The target is the bacterial transcriptional regulator MntR: MKIQKAAEDYLETMLMLKEEKGYIRSIDIAQHLGVTKPSVTYSTKRLRENGYITMDNDGLITLTETGMEIATRIYTRHKVLTDLFTKLGVPADIAREDACKVEHDLSPETFEAICEANKKF

The starting binder is a nanobody: EVQLVESGGGVVQPGRSLRLSCAASGFTMGKLMMHWVRQAPGKGLEWIGNILLGDYTEYNPSLKSLVTISRDDSTNTLYLQMNSLRAEDTAIYYCARGFRFPGSGSVTADYFDYWGKGTLVTVSS

Here is the predicted structure of the unmutated complex.
């Protein structure tokens, strides 16, 4: 199943915010992604309609199990790639930034090979 | 219904090893982040580590050399291998589904959406 890159970015950002702050709010998503409030409203509405998130009356976002599965896949890619780049000697901030650039575009086969290579370090 | 059931606890002598199991039902654990957490008597919850897709693991730095987390997708079971057990490792051990609290070995229960009942490990001579 192929999901749009933008939707993956939103779900990953939600997971990162939950890890960092313990909650997920639209304003924090907008700030993290550098997008407008209307863009966040549109994207979260689409994610909710597709069953990837819920939103309570206070605007707090929770990932559904389906949304969590997608977010976990992208988050795993982020962690593995950052870890690999750091082991190769890339400074931590650059490794994380470059992981973000690459994580959505890898085929499953390439990512599996990267995971295996990462275990050998 | 999501259920997590830990097993393998008991009384062990210092210096021994022990493997705990967590059987999951109601979801596919291989698609999600899973954690081990423990609570020593009179203490708060301590995060031990997690496992992500592709068996990528992260550990509490203070425990990293002593523990190994693994998962068997065919049985939907999570494992915690603990080595060189010490009296301070006496605790109730839980498996949990959810997110780790960033930057700390301390966690609260609200970071995890499902918990097991726990299995008691007592390290005593």
């Amino acid at each position: 199943m192929k999901i749009q890159k933008a939707a993956e970015d939103y779900l990953e950002t939600m997971l990162m915010l939950k890890e960092e702050k313990g909650y997920i709010r639209s304003i924090d998503i907008a700030q993290h992604l550098g997008v407008t409030k209307p863009s966040v409203t549109y994207s979260t509405k689409r994610l909710r309609e597709n069953g990837y998130i819920t939103m309570d009356n206070d605007g707090l976002i929770t990932l559904t199990e389906t949304g969590m599965e997608i977010a976990t896949r992208i988050y795993t890619r982020h962690k593995v790639l950052t870890d690999l780049f750091t082991k190769l000697g890339v400074p931590a901030d650059i490794a994380r930034e470059d992981a973000c650039k690459v994580e959505h575009d890898l085929s499953p086969e390439t990512f599996e090979a990267i995971c295996e290579a990462n275990k050998k370090f | 219904e999501v259920q997590l059931v830990e097993s393998g606890g008991g009384v062990v002598q210092p210096g021994r090893s022990l493997r705990l199991s967590c059987a999951a039902s109601g979801f596919t654990m291989g698609k999600l982040m899973m954690h081990w957490v423990r609570q020593a008597p009179g203490k708060g919850l301590e995060w031990i580590g997690n496992i992500l897709l592709g068996d990528y693991t992260e550990y509490n730095p203070s425990l990293k050399s002593l523990v190994t987390i693994s998962r068997d997708d065919s049985t939907n079971t999570l494992y915690l291998q603990m080595n060189s057990l010490r009296a301070e490792d006496t605790a109730i051990y839980y498996c949990a589904r959810g997110f780790r609290f960033p930057g700390s070995g301390s966690v609260t229960a609200d970071y995890f959406d499902y918990w097991g009942k726990g299995t008691l490990v007592t390290v005593s001579s």

The site is mostly helical. At the start, the binder's CDR3 lies against the target stretch from Leu15 to Gly22 and reaches target Glu65 and Met68, while CDR1 and CDR2 follow the target from Met68 to Asp83. Numbering runs sequentially along each chain, not by an antibody scheme. Nothing here has been assayed: the structures and all effects on binding are a model's predictions.

The first step is Lys31Asn + Arg100Met. Binder Lys31 rests against target Glu69, and Arg100 forms a salt bridge with target Glu19 while lying near the like charge of target Lys79. In silico the variant badly underperforms the start, and no reliable pose emerges. Removing two positive charges that face glutamates may be the cost.

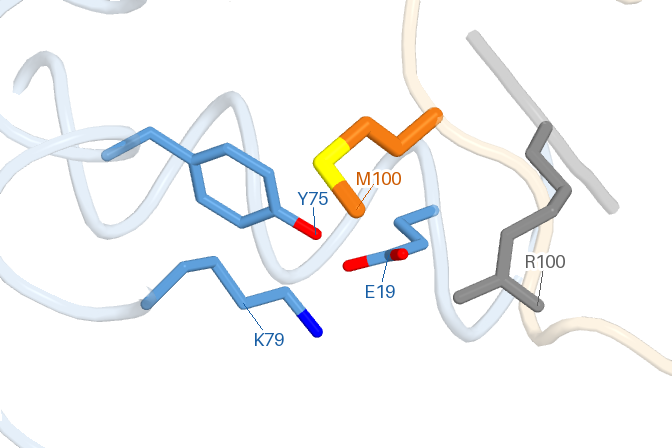
Arg100Met overlaid on the earlier pose, with the old side chain gray, the new one orange, and target Glu19, Tyr75 and Lys79 blue. Only one of the repeated predictions is pictured each time, with dashes for its possible hydrogen bonds; the text goes by what most predictions agree on, which may be fewer bonds.

Next comes Lys31Tyr + Pro102Trp, which replaces the lysine beside target Glu69 and a proline lying against target Glu19. This pair underperforms the start by a wide margin. The binder cannot be placed with confidence, so it is only a guess that the bulky rings are hard to accommodate.

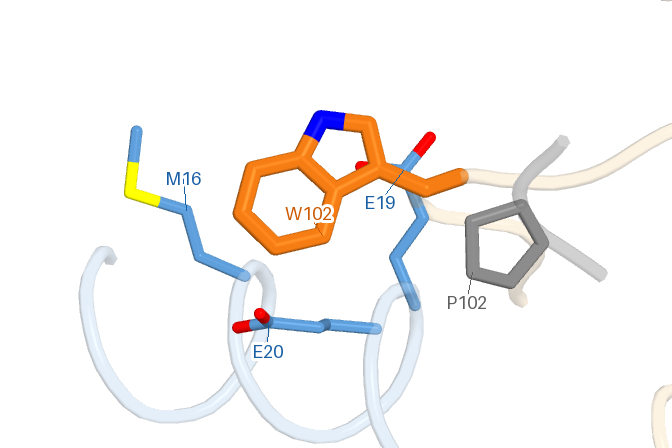
Pro102Trp overlaid on the earlier pose, with target Met16, Glu19 and Glu20.

Leu53Asn + Phe99Tyr changes two hydrophobic residues. Leu53 covers target Thr72, Arg73 and Thr76, with a backbone hydrogen bond to Thr76, and Phe99 sits among target Leu15, Lys18 and Met68. The variant falls far below the start, without a dependable pose. Both edits add polar groups, which are plausibly expensive to bury here.

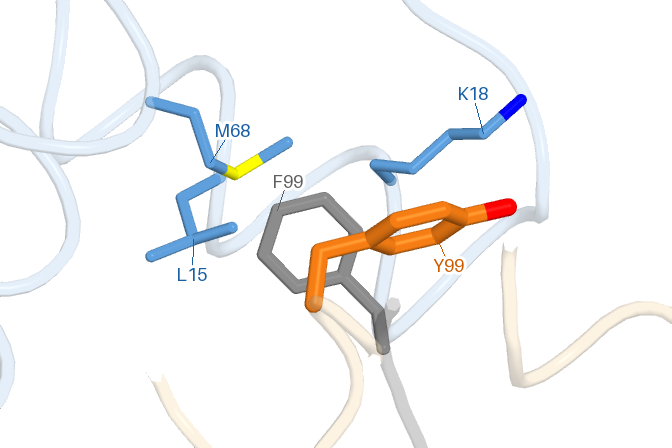
Phe99Tyr with target Leu15, Lys18 and Met68.

In CDR2, Leu52Thr + Tyr56Val replaces a leucine that touches target Tyr75, Thr76 and Lys79 and a tyrosine that lies over target Lys79, Val80 and Asp83. It underperforms severely, and the start remains the best design so far. The placement is uncertain, but shorter, beta-branched side chains may simply fail to reach the helix.

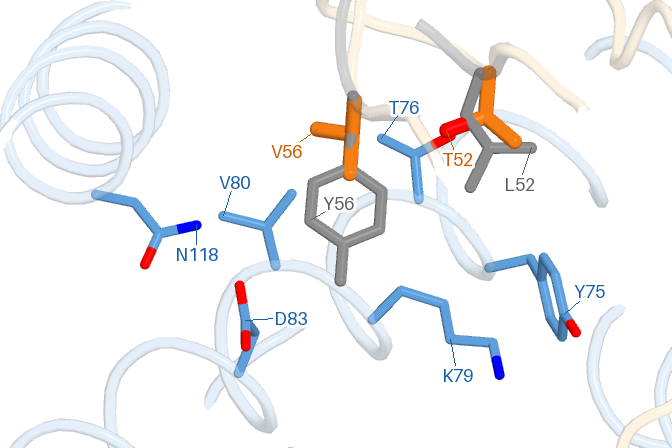
Leu52Thr + Tyr56Val overlaid on the earlier pose, with target Tyr75, Thr76, Lys79, Val80, Asp83 and Asn118.

The next step is Phe27Val + Tyr111Arg. Binder Phe27 only grazes target Glu65, and binder Tyr111 leans on target Gly22. The pair underperforms the start in silico. Val27 still grazes Glu65, while Arg111 hydrogen-bonds to the target backbone at Lys18, Glu19 and Glu20. Elsewhere, binder Tyr114 gains a hydrogen bond to Glu65 and binder Leu53 loses its bond to target Thr76. Perhaps the new bonds do not repay the cost of stripping water from an arginine.

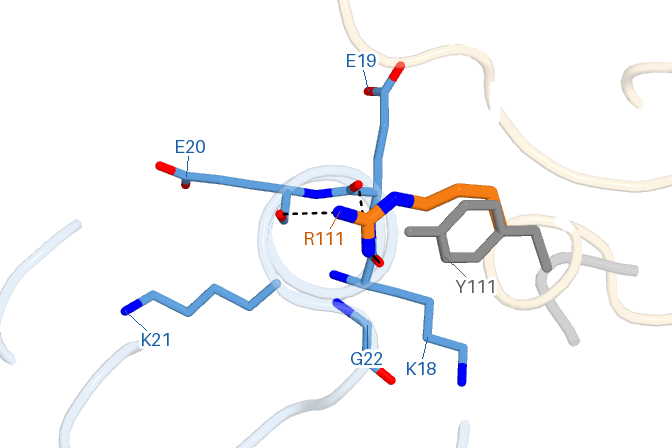
Tyr111Arg with the target stretch from Lys18 to Gly22.

Gly54Tyr + Arg100Lys alters a glycine that hardly reaches target Lys119 and the arginine paired with target Glu19. The variant outperforms the start in silico, and both edits are carried forward. Tyr54 now lies against target Phe111, Glu112 and Cys115, extending the interface. Lys100 keeps the salt bridge to Glu19 and is no longer close to target Lys79. The added burial, the eased repulsion or both could be responsible.

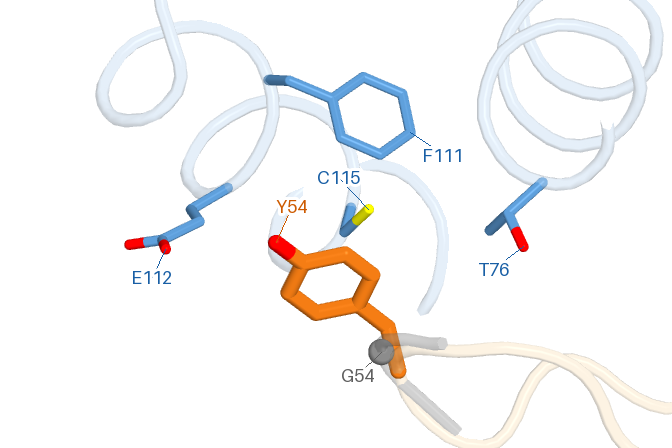
Gly54Tyr with target Thr76, Phe111, Glu112 and Cys115.

Tyr54Thr + Tyr111Trp exchanges that new ring on target Phe111, Glu112 and Cys115, along with binder Tyr111, which in this design just brushes target Lys18 and Glu19. It underperforms the best design so far. Thr54 retains only Cys115, and Trp111 settles against target Lys18 and Gly22. This fits a preference for a large side chain at position 54, although the tryptophan may share the blame.

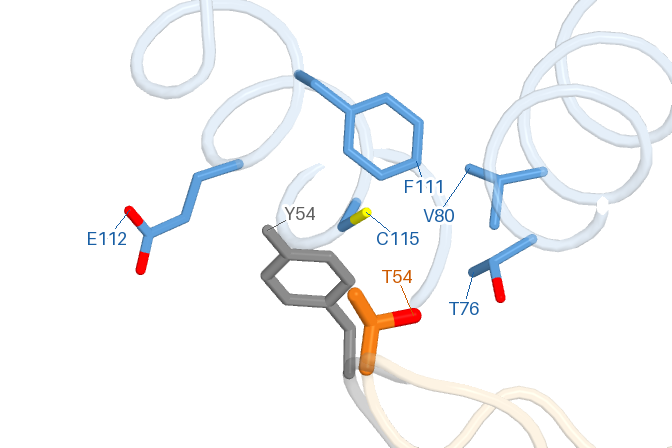
Tyr54Thr with target Thr76, Val80, Phe111, Glu112 and Cys115.

With Lys31Asp + Arg97Phe, the residues replaced are the lysine against target Glu69 and an arginine salt-bridged to target Glu65. The result is a large drop in silico. Asp31 still touches Glu69 but brings a negative charge next to it, and Phe97 finds no lasting contact. Repulsion and a lost salt bridge on this acidic stretch are the likely reasons.

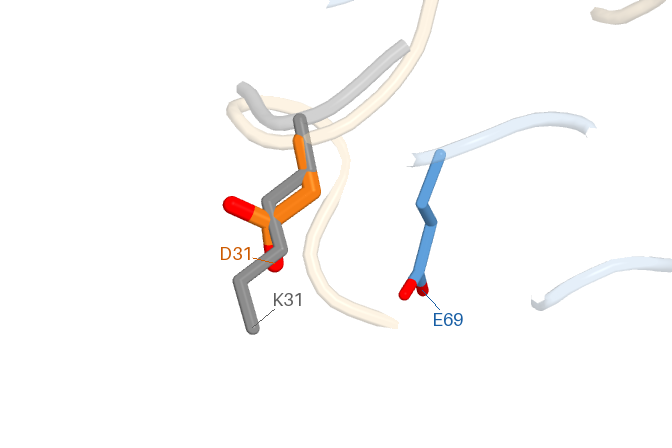
Lys31Asp with target Glu69.

Leu32Asn + Leu52Ser takes two leucines, the first lying on target Met68 and Glu69 and the second on target Tyr75, Thr76 and Lys79. The variant greatly underperforms the best design so far and yields no trustworthy pose. Small polar side chains presumably cannot supply the hydrophobic contact that the leucines give.

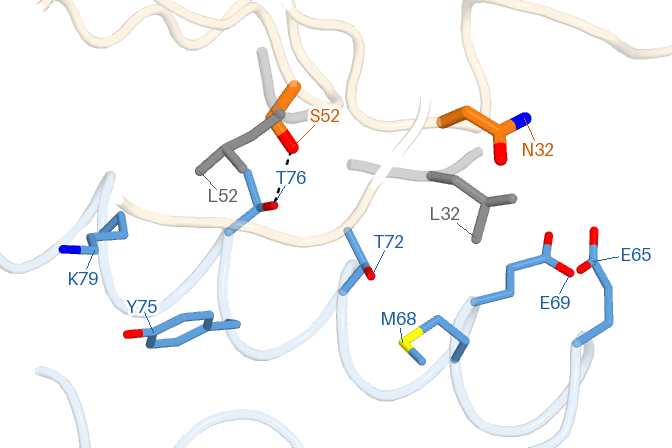
Leu32Asn + Leu52Ser with target Glu65, Met68, Glu69, Thr72, Tyr75, Thr76 and Lys79.

In CDR3, the next step is Phe101Pro + Pro102Lys. Phe101 contacts target Leu15, Met16, Glu19 and Tyr75 and makes a backbone hydrogen bond to Glu19, whereas Pro102 only skims Glu19 and Tyr75. This pair outperforms the best design so far and is kept. Both new residues touch Glu19, and Lys102 hydrogen-bonds to it, backbone to backbone. Binder Phe99 trades target Leu63 and Met68 for Glu19 and Tyr75, and binder Met33 picks up target Thr72. The loop seems to reseat itself, with Phe99 taking over some of the surface that Phe101 leaves, so neither edit can be credited alone.

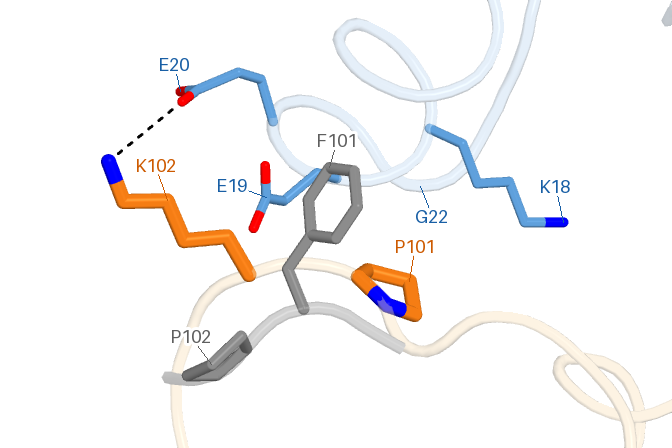
Phe101Pro + Pro102Lys, the old binder overlaid on the new pose, with target Lys18, Glu19, Glu20 and Gly22.

Met33Ile + Leu53Pro follows. Met33 reaches target Leu15, Thr72 and Tyr75, and Leu53 lies on target Thr72, Arg73 and Thr76. In silico the variant outperforms its parent and becomes the best design so far. Ile33 holds Thr72 and Tyr75, and Pro53 holds Thr72 and Thr76. Binder Asp55 gains a salt bridge to target Lys119, while binder Leu52 lets go of target Lys79. Since the new side chains touch less of the target, the benefit may come from stiffer residues steadying the loops.

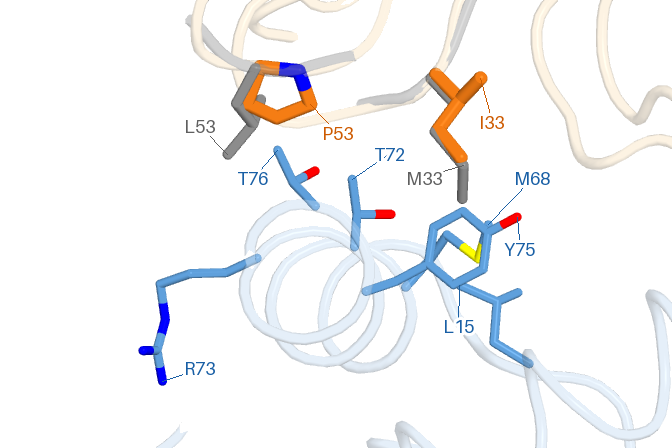
Met33Ile + Leu53Pro with target Leu15, Met68, Thr72, Arg73, Tyr75 and Thr76.

Lys31Leu + Pro101Gly replaces the lysine on target Glu69 and the recently added proline, which now rests on target Gly22. The pair underperforms. Leu31 keeps the contact with Glu69, but Gly101 scarcely meets target Glu19, and binder Lys102 stops packing against that residue. Glycine may loosen the loop, and leucine offers no charge to complement Glu69.

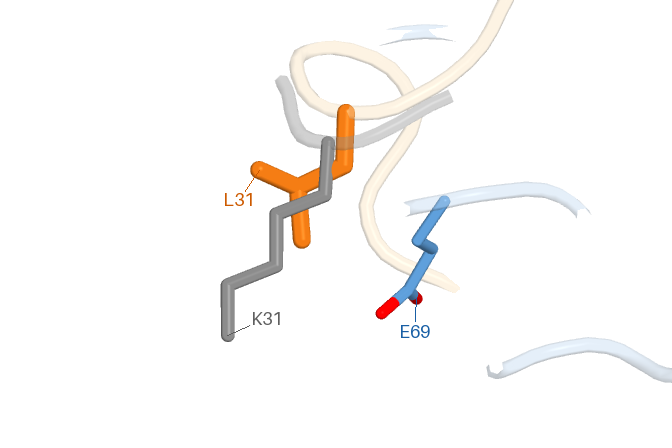
Lys31Leu with target Glu69.

Leu52Val + Glu58Ser changes the leucine on target Tyr75 and Thr76 and a glutamate salt-bridged to target Lys79. It underperforms the best design so far by a long way. Val52 reaches only Thr76, Ser58 makes a hydrogen bond to Lys79 in place of the salt bridge, and binder Asp55 loses its pairing with target Lys119. Both replacements look too short to do the same work, and serine also lacks the charge.

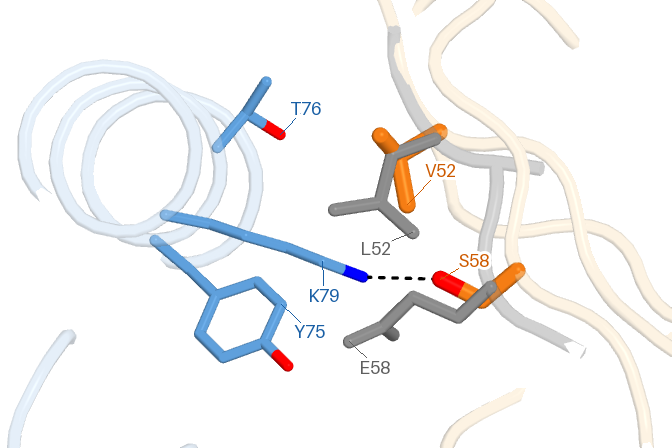
Leu52Val + Glu58Ser with target Tyr75, Thr76 and Lys79.

Asp55Ser + Asp110Glu involves the aspartate paired with target Lys119 and another that has no persistent target contact. In silico the variant is about level with the best design so far, and it is not adopted. Ser55 makes only glancing contact with Lys119, and Glu110 finds no steady partner either. That salt bridge therefore appears to contribute little, perhaps because water competes for both charges.

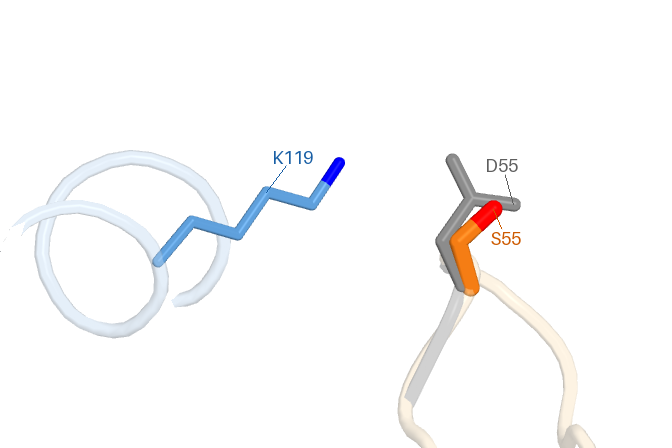
Asp55Ser with target Lys119.

In CDR1, Leu32Tyr + Ile33Thr replaces the leucine on target Met68 and Glu69 and the isoleucine on target Thr72 and Tyr75. The variant underperforms heavily. Tyr32 keeps Met68 and hydrogen-bonds to target Glu65, and binder Lys31 gains a salt bridge to Glu69, but Thr33 loses Tyr75 and only brushes Thr72. The new polar contacts apparently do not make up for the lost aliphatic packing.

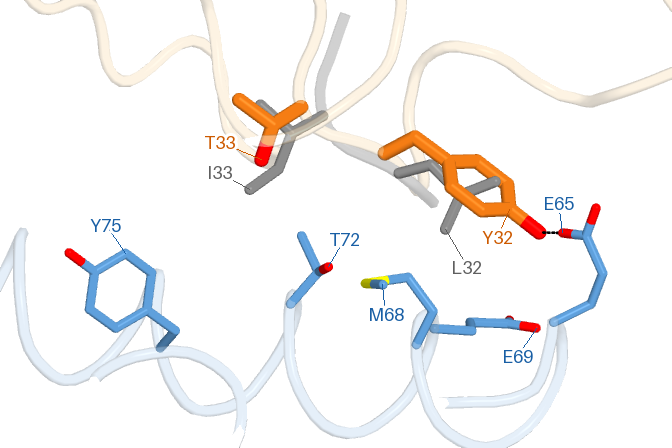
Leu32Tyr + Ile33Thr with target Glu65, Met68, Glu69, Thr72 and Tyr75.

Leu32Ile + Glu58Ser swaps the leucine on target Met68 and Glu69 for its isomer and changes the partner of target Lys79. In silico it falls far short of the best design so far. Ile32 touches only Glu69, Ser58 holds no stable contact, and binder Pro101 comes away from target Gly22. Both variants containing Glu58Ser fare much worse than their parent, which suggests that this salt bridge matters, though each also alters an interface leucine.

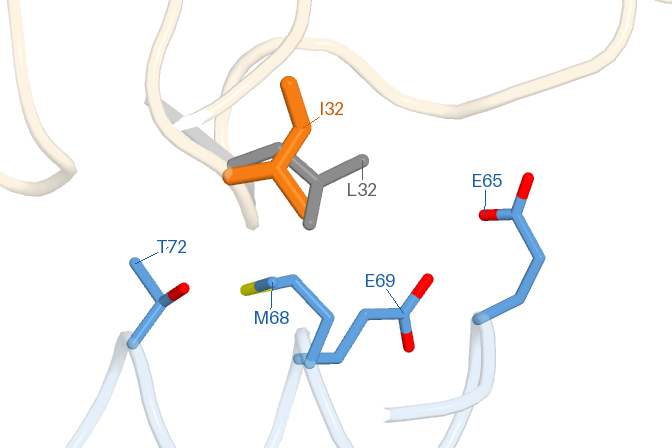
Leu32Ile with target Glu65, Met68, Glu69 and Thr72.

The best design overall carries Met33Ile + Leu53Pro + Gly54Tyr + Arg100Lys + Phe101Pro + Pro102Lys. It far outperforms the start in silico, and its interface is predicted with confidence.

Its sequence is: EVQLVESGGGVVQPGRSLRLSCAASGFTMGKLIMHWVRQAPGKGLEWIGNILPYDYTEYNPSLKSLVTISRDDSTNTLYLQMNSLRAEDTAIYYCARGFKPKGSGSVTADYFDYWGKGTLVTVSS

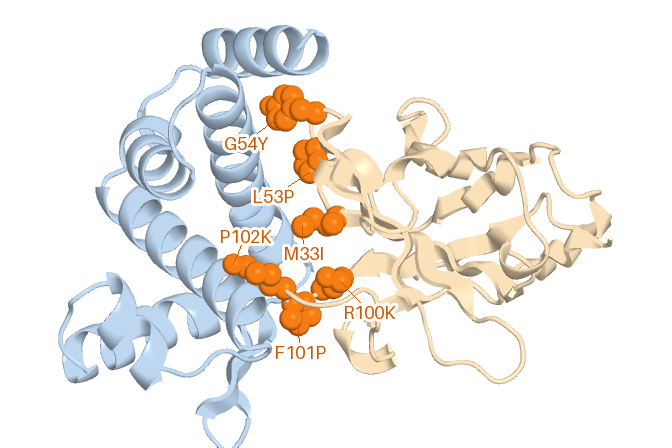
The whole final complex, with the target pale blue, the binder pale orange and the side chains that differ from the start as orange spheres.

What the predictions favor against MntR begins with close-fitting nonpolar side chains along the target helix from Met68 to Thr76: binder Leu32, Ile33, Leu52 and Pro53. Aromatic residues surround them, with binder Tyr54 on target Phe111, Glu112 and Cys115, binder Tyr56 on target Lys79, Val80 and Asp83, and binder Phe99 on target Leu15, Lys18, Glu19 and Tyr75. The predictions also favor complementary charge, placing binder Lys31 and Arg97 by target Glu69 and Glu65, and binder Glu58 opposite target Lys79. In CDR3 they prefer Pro101 followed by Lys102, which in the final model bonds to the backbone of target Glu19 and forms a salt bridge with target Glu20. The charge on binder Asp55 seems dispensable.

Because the edits come in pairs, each preference for a single position is an inference. With that caution, the predictions argue against shortening or reshaping binder Leu32 and Leu52, putting polar residues in the nonpolar center, shrinking the rings at 54 and 56, placing glycine at 101, or removing the charges at 31, 58 and 97. Extra hydrogen bonds are no guarantee of better predicted binding, especially when they come at the expense of packing.